# Designing a minibinder for a MarR family regulator

The target is a DNA-binding transcriptional regulator of the MarR family.

Target sequence: MPGMNQNDPTQTSVTNEPHAPSLGMLITMVRSEIVRAIEAALASQGLDLSFTQYLILKKSQQLGPVSATELARSVELDGGAMTRQLDQLERKGYLRRSPHEQDRRALRIELTEAGSTVWQNTASVCSERVMAAAQRSMNPAEQAQLHDYLERMLQALRDKN

Starting binder sequence: DFASIYEEMKDYLDFFQDNLEERRRLRRRRRRRDDDDDDDDDEDDFDVRFFRAFRRFYNRFKRVFQSEDRDDDELEEILEEYEDRFG

Here is the predicted structure of the unmutated complex.
Amino acid sequence: MPGMNQNDPTQTSVTNEPHAPSLGMLITMVRSEIVRAIEAALASQGLDLSFTQYLILKKSQQLGPVSATELARSVELDGGAMTRQLDQLERKGYLRRSPHEQDRRALRIELTEAGSTVWQNTASVCSERVMAAAQRSMNPAEQAQLHDYLERMLQALRDKN
Amino acid sequence: DFASIYEEMKDYLDFFQDNLEERRRLRRRRRRRDDDDDDDDDEDDFDVRFFRAFRRFYNRFKRVFQSEDRDDDELEEILEEYEDRFG
């Protein structure tokens, strides 16, 4: 199915071309390029944010105030890694930590006004531009079909135990 | 064949390495006075951990592939594990 990025798009899944990536490897390579491009876009706007920190800001904005444990799960970091990243983001003024109201052993994580502003005005725009650029050779119907294929793959993997 | 697979793995290794090097270059230009954050960023970065794992598989495959007593069964075992993890 789709996922081959060769000069001849009519060529199907028959791999008679040398070094054509598998679909899994192609997905991984595209992800890696998106991560690099988002970091480059953030840097071009003067933001000192890694992709991991970008994700933490994104999830914090999406979820609202949330436990450190839940946030770590949503960005797939272990507790030590989350603590180190939260330390950096707090020093940058983008988030704060406070005791959680319903779990005294947990911390409540929320964006500061500066963190919310940076996300809304700059960081989210950077990722939107990167995704538009990644799809610039696709028309709207192709973009919709790509999205549908990826969602179907994701659902299939989540349903399987 | 194993030789084409070896070249593919090398090409992917180079791709991922170049990607990470560009990210590190950009980070260093922003953070000339704060090296502690650079270490935390690498330790906590999914793509750095992925690259290190990928490099370990590449080095295992390379070692067996280039040995005088090349064990094709061992190469197939490595590839099976590789496909499970990275395919």

All structures here are computer models, and every binding outcome is predicted from them rather than measured.

## Helix 1 and the target's methionines

What would you expect the binder substitutions Y12W, F16D and R30S to do to binding? Probably weaken it greatly, as the complex can no longer be modelled reliably. In the starting design, our first reference, Y12 rests against target P21, M25 and M29, F16 against target M25, T28, M29 and S32, and R30 forms a salt bridge with target D48. All three sit in helix 1. Placing a charged aspartate on a largely nonpolar patch is a plausible cause, though it is not tested alone.

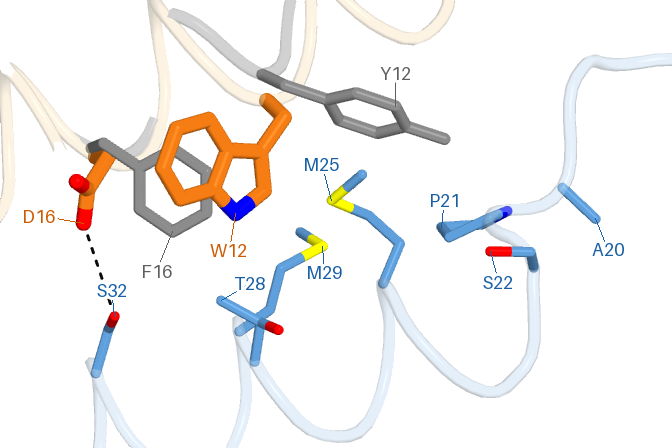
Y12W and F16D near target P21, M25, T28 and M29, with old side chains gray, new ones orange and target residues blue. Only one of the repeated predictions is pictured each time, with dashes for its possible hydrogen bonds; some don't hold up in repeat predictions, and the text doesn't count them.

Do A3R, E8F and E68P reduce the binder's predicted hold on the target? Yes, the hold is reduced. In helix 1, F8 touches target H19 just as E8 did. Position 3 and loop position 68 have no lasting target contact before or after, and binder L26 even gains one with target E39. These contacts do not explain the loss.

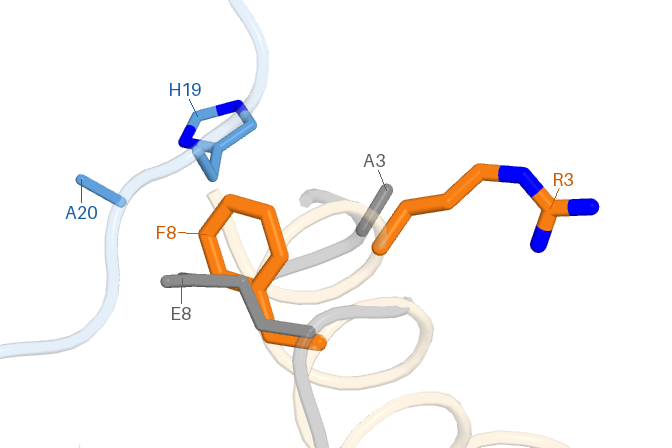
E8F and A3R, with target H19 and A20.

Up, down or flat: where does predicted binding go with F16V and F50L? Far down. V16 only grazes target S32, giving up the broad contact of F16, while L50 in helix 2 loses target T28. The binder shifts, and its Y12 leaves target P21 and M29 for T28. The smaller side chains seem unable to fill the space between the proteins. The starting design remains the reference.

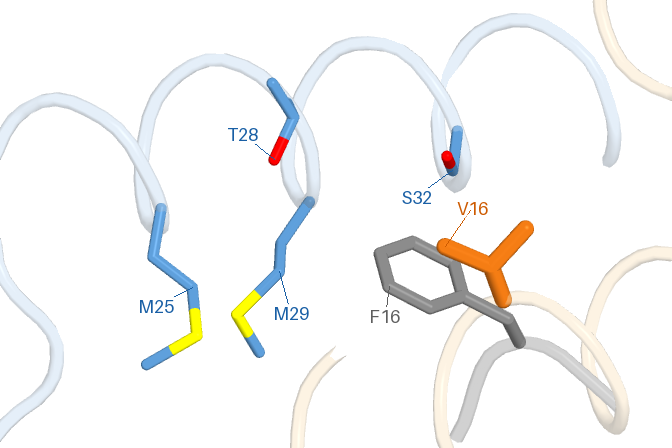
F16V beside target M25, T28, M29 and S32.

## Along helix 1 toward the target's D48

What should D1S, R30L and D37E do to binding, if anything? Probably strengthen it. Near the end of helix 1, R30 gives up its salt bridge with target D48, and L30 settles against target A43, a natural nonpolar partner. In the binder's loop, D37 touched target Q88 and paired with R91, whereas E37 only brushes R91. Position 1 makes no steady contact. The new leucine contact may explain the gain, but the three substitutions share the credit, and all carry forward into the new reference.

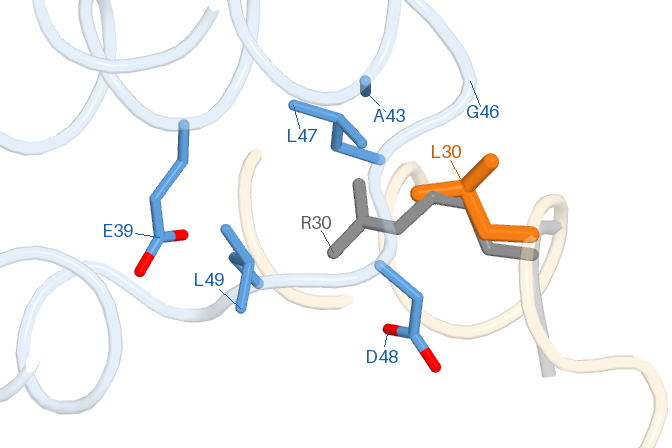
R30L among target E39, A43, L47 and D48.

Do E22K and F50M loosen the modelled hold? No, it is about the same, so the reference stands. K22 still lies against target R36, though the charge reversal removes the salt bridge E22 makes in this reference. M50 keeps the contact with target T28, and binder L26 adds target E39 and A43. That salt bridge looks dispensable, and flexible methionine seems able to stand in for the ring at position 50.

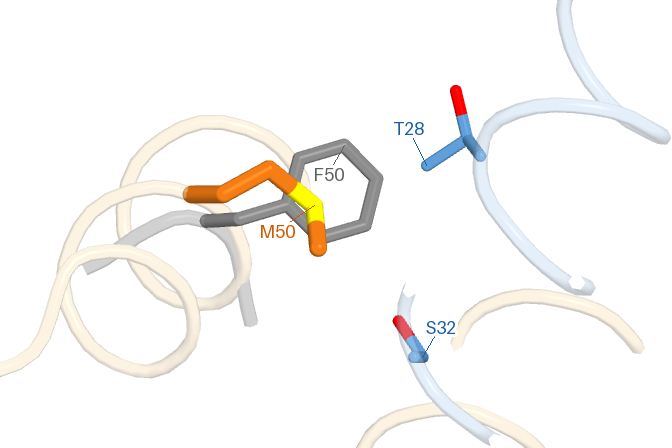
F50M beside target T28 and S32.

Is predicted binding up, down or flat with F15V, R31K and F46T? Sharply down, with no dependable placement of the binder. In the reference, F15 covers target M29 and E33, binder R31 pairs with target D48 while lying near the like-charged K92, and F46 in helix 2 leans on the target's own R31. Lysine preserves the positive charge, so losing two aromatic rings is the more tempting explanation, although none of the changes is isolated.

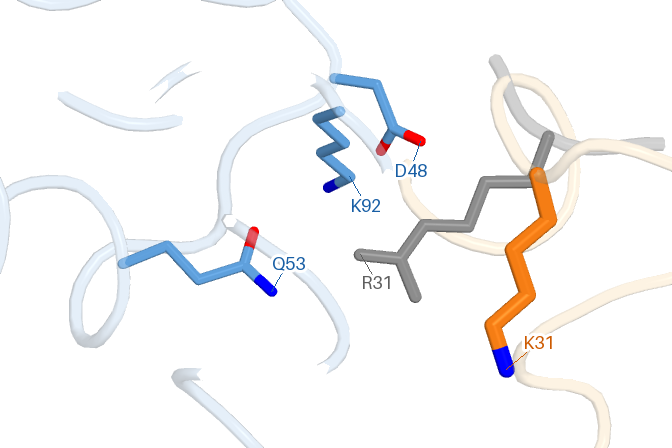
Binder R31K near target D48, Q53 and K92.

How would you expect N19Y, D40W and R49W to affect binding? They probably weaken it severely, and the model finds no convincing complex. N19, midway along helix 1, had hydrogen-bonded to the backbone of target S32 while fitting against S32 and R36. Loop residue D40 touched target R84, and R49 in helix 2 skimmed target D78. Tyrosine may be too large for the asparagine's niche, but either tryptophan could also contribute.

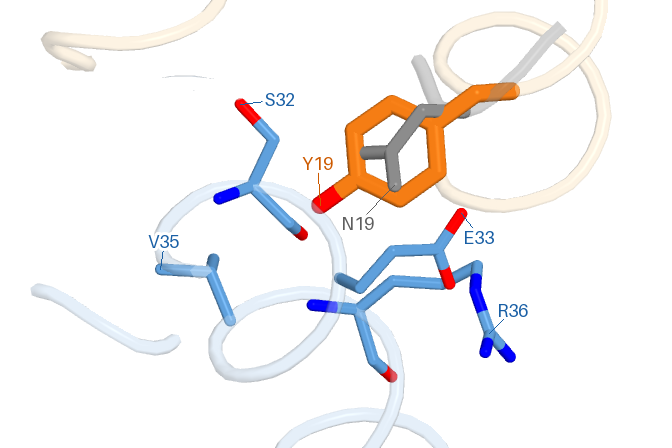
N19Y, laid onto the reference pose, with target S32, E33, V35 and R36.

Do Y12M and N19W reduce the predicted hold? Yes, drastically, again leaving the binder's position uncertain. The candidate replaces both the ring that met target P21, M25 and M29 and the amide that bonded to target S32. Both large aromatics tried at position 19 accompany heavy losses, which suggests a need for something compact and polar, though Y12M may share the blame. The reference is unchanged.

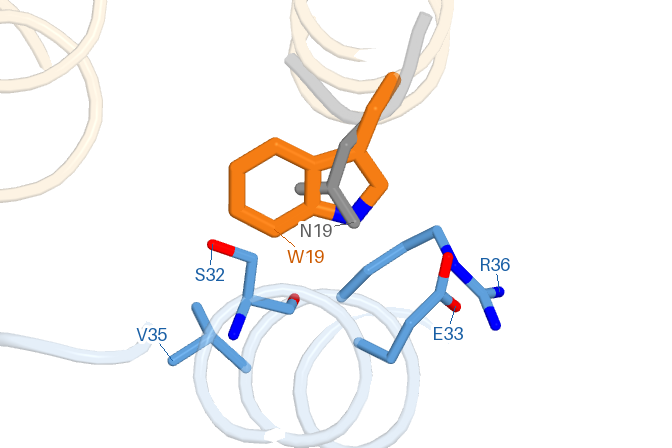
N19W, laid onto the reference pose, with target S32, E33, V35 and R36.

## The acidic loop and helix 2

Do I5S and D42P send predicted binding up, down or nowhere? Up. Neither position 5 in helix 1 nor position 42 in the acidic loop holds a target contact, before or after. Elsewhere, binder R27 gains a salt bridge with target D48 and touches S50, while also nearing the like-charged K92. Proline might restrain the loop helpfully, but the contacts offer no direct explanation. Both substitutions join the reference.

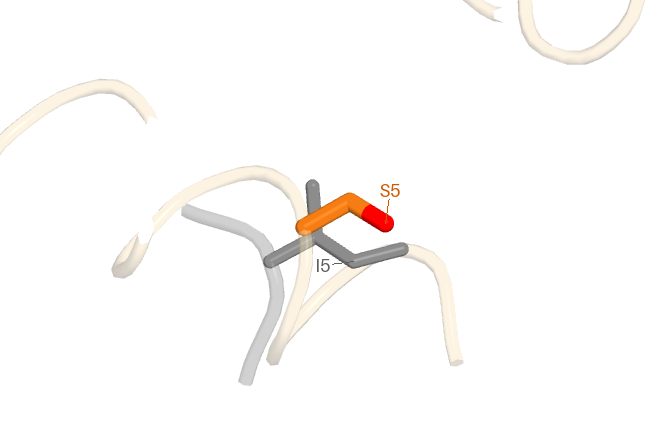
I5S, with no target residue close enough to be drawn.

What are R27N and D47H likely to do to binding? Probably weaken it a great deal. N27 loses the arginine's contacts with target D48 and S50. In helix 2, H47 touches target R31 and S32 and hydrogen-bonds to R31, but the salt bridge from D47 is gone. Binder F46 also loses target R31, and binder D39 loses target R91. A new hydrogen bond from binder N19 to target E33 does not rescue the candidate. Mostly neutral histidine may be a poor replacement for an acid facing arginine, though R27N is also in play.

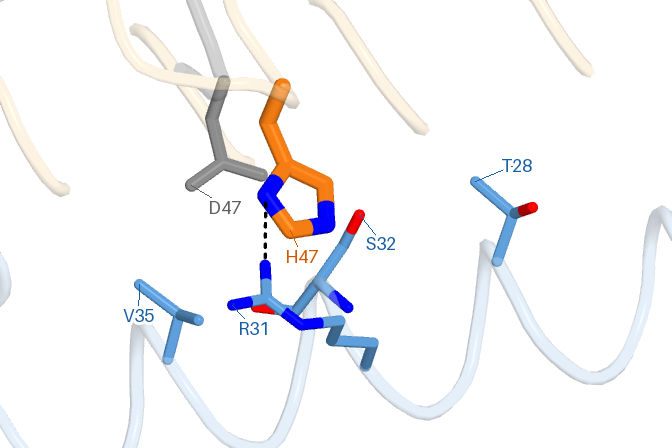
D47H beside target T28, R31, S32 and V35.

Is the modelled hold reduced by F57L and Q66N? No, it is essentially unaffected, and the reference stays. Both positions lie in helix 2, without steady target contacts in either form. These conservative changes apparently leave the binding face undisturbed.

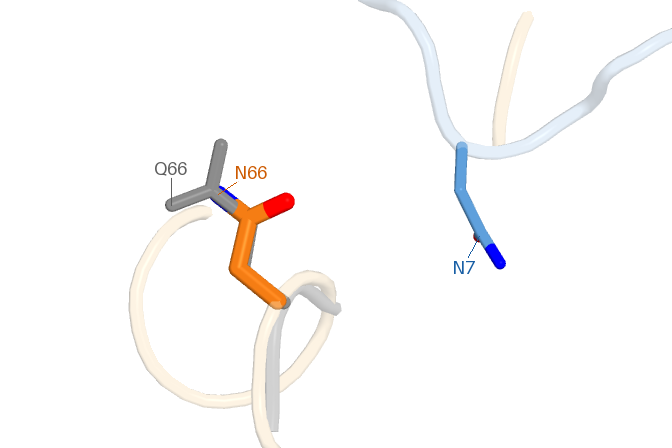
Q66N, with the old binder laid onto the new pose, near target N7.

## The central face and the binder's periphery

Up, down or flat: what is predicted for F15A, E22Q and F86Q? Down, by a wide margin. A15 cannot reach target M29 and E33 as F15 did. Binder F16 loses target S32, although Y82 gains target M25. Q22 retains its contact with target R36, and Q86 in helix 3 grazes target G24 and M25 as before. The missing ring at position 15 is the leading suspect, consistent with the earlier candidate containing F15V.

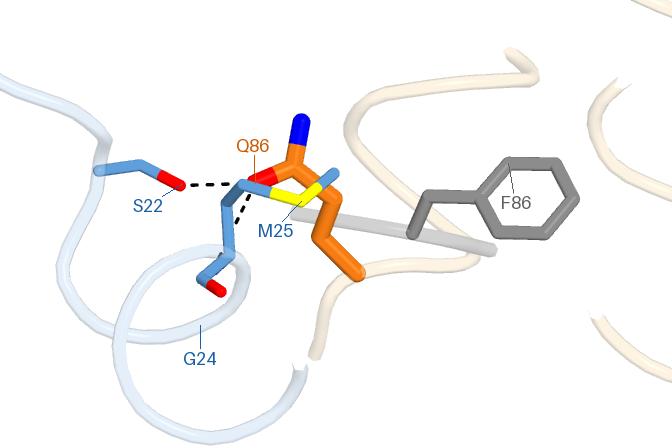
F86Q near target S22, G24 and M25.

What effect on binding would you expect from R23I and G87L? Probably a major weakening, with no trustworthy bound arrangement. R23 had stretched along target V35, R36 and E39, forming a salt bridge with E39. Isoleucine has neither that reach nor that charge. Terminal G87 had made a backbone-to-backbone hydrogen bond with target G24, an approach that a leucine side chain might obstruct. Either change could be responsible.

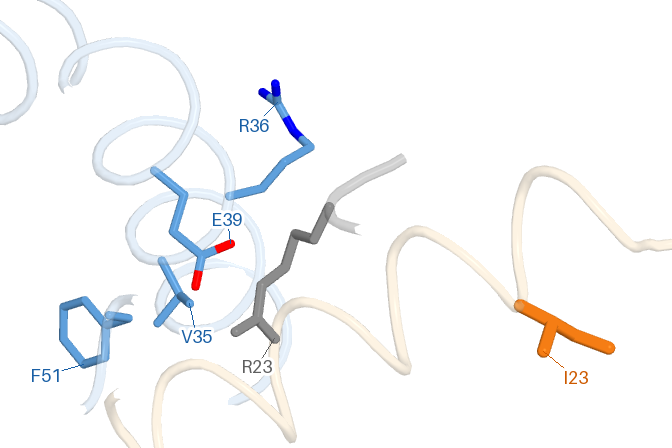
R23I, laid onto the reference pose, with target V35, R36, E39 and F51.

Do L26I, D69N and D72E weaken the predicted hold? No, it hardly changes, and they are not kept. I26 meets target A40 as leucine did, so this spot on helix 1 seems to accept either nonpolar shape. Position 69 in a loop and position 72 in helix 3 remain without stable target contacts.

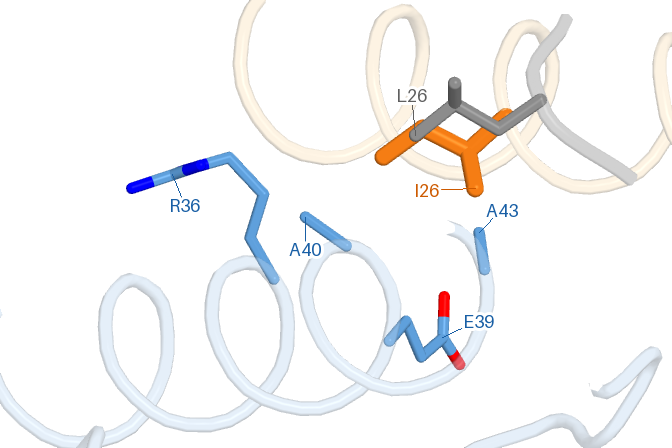
L26I among target R36, E39, A40 and A43.

Which way does computed binding move with A3R, E43I and Q66N? Down. None of these positions steadily touches the target in either design, but binder D41 loses its contact and salt bridge with target R84. Since Q66N was tolerated earlier, one possibility is that E43I unsettles the neighboring acidic loop. This candidate alone cannot separate that from an effect of A3R.

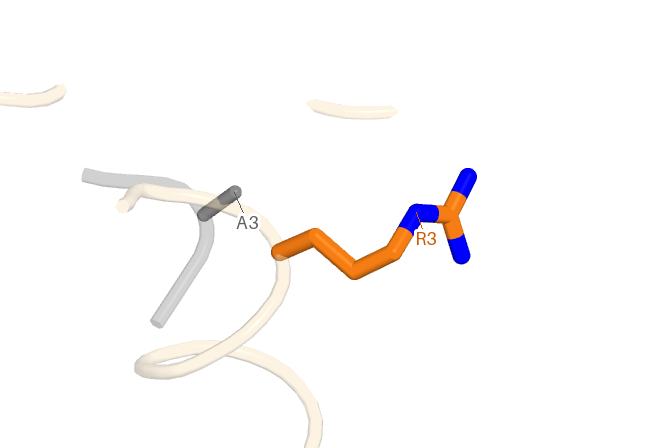
A3R, with no target residue close enough to be drawn.

What would you expect from A3R, R32G and D39A? Probably no real change in binding, so the reference is retained. Positions 3 and 32 in helix 1 make no lasting target contact. A39 loses the loop's salt bridge with target R91, and binder R27 leaves target D48, S50 and the like-charged K92. These contacts therefore appear expendable. The result also makes A3R a weaker suspect in the earlier losses, and points more toward D47H than R27N in the candidate that combined them.

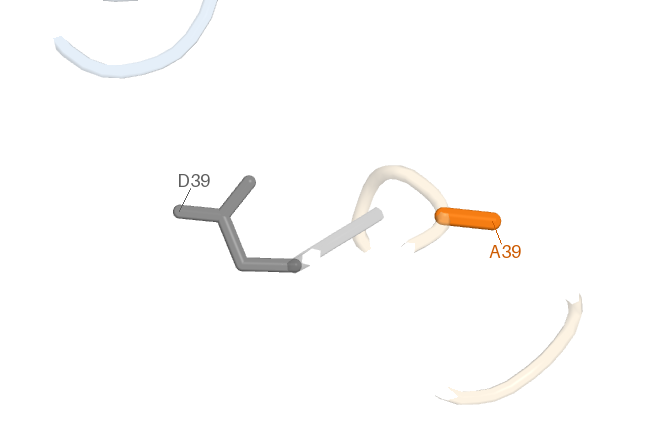
D39A, with the old binder laid onto the new pose and no target residue close enough to be drawn.

## The whole interface

The best design carries D1S, I5S, R30L, D37E and D42P. It is predicted to bind better than the start, and its interface is modelled with confidence.

Final binder sequence: SFASSYEEMKDYLDFFQDNLEERRRLRRRLRRRDDDEDDDDPEDDFDVRFFRAFRRFYNRFKRVFQSEDRDDDELEEILEEYEDRFG

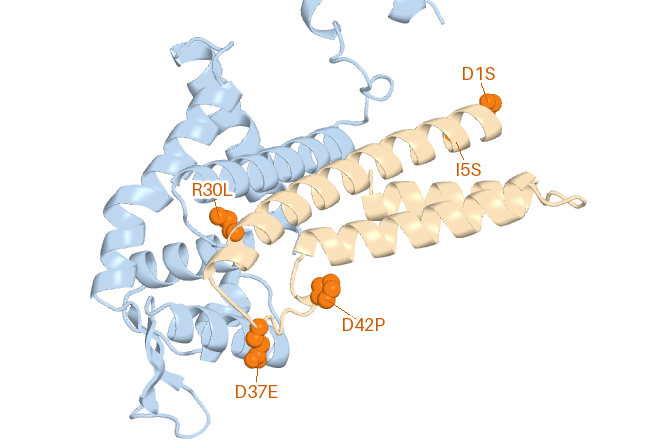
The final complex, with the target pale blue, the binder pale orange and side chains that differ from the start as orange spheres.

Because every candidate combines substitutions, the preferences of single positions are inferences. The predictions favor keeping binder Y12, F15 and F16 as an aromatic cluster over the target's M25 and M29 patch. Further along helix 1, they favor compact, polar N19 at target S32, long, positive R23 at target E39, and nonpolar side chains at positions 26 and 30 against target A40 and A43.

In helix 2, they favor F46 and acidic D47 against target R31, with phenylalanine or methionine at position 50 reaching target T28. Loop acids such as D41 and D44 suit target R84, and G87 offers a backbone bond to target G24. The salt bridges from binder positions 22, 27, 30 and 39 appear less important.

The changes to avoid, on these predictions, are shrinking the aromatic cluster or putting charge into it, crowding position 19, and removing the charges at positions 23 and 47.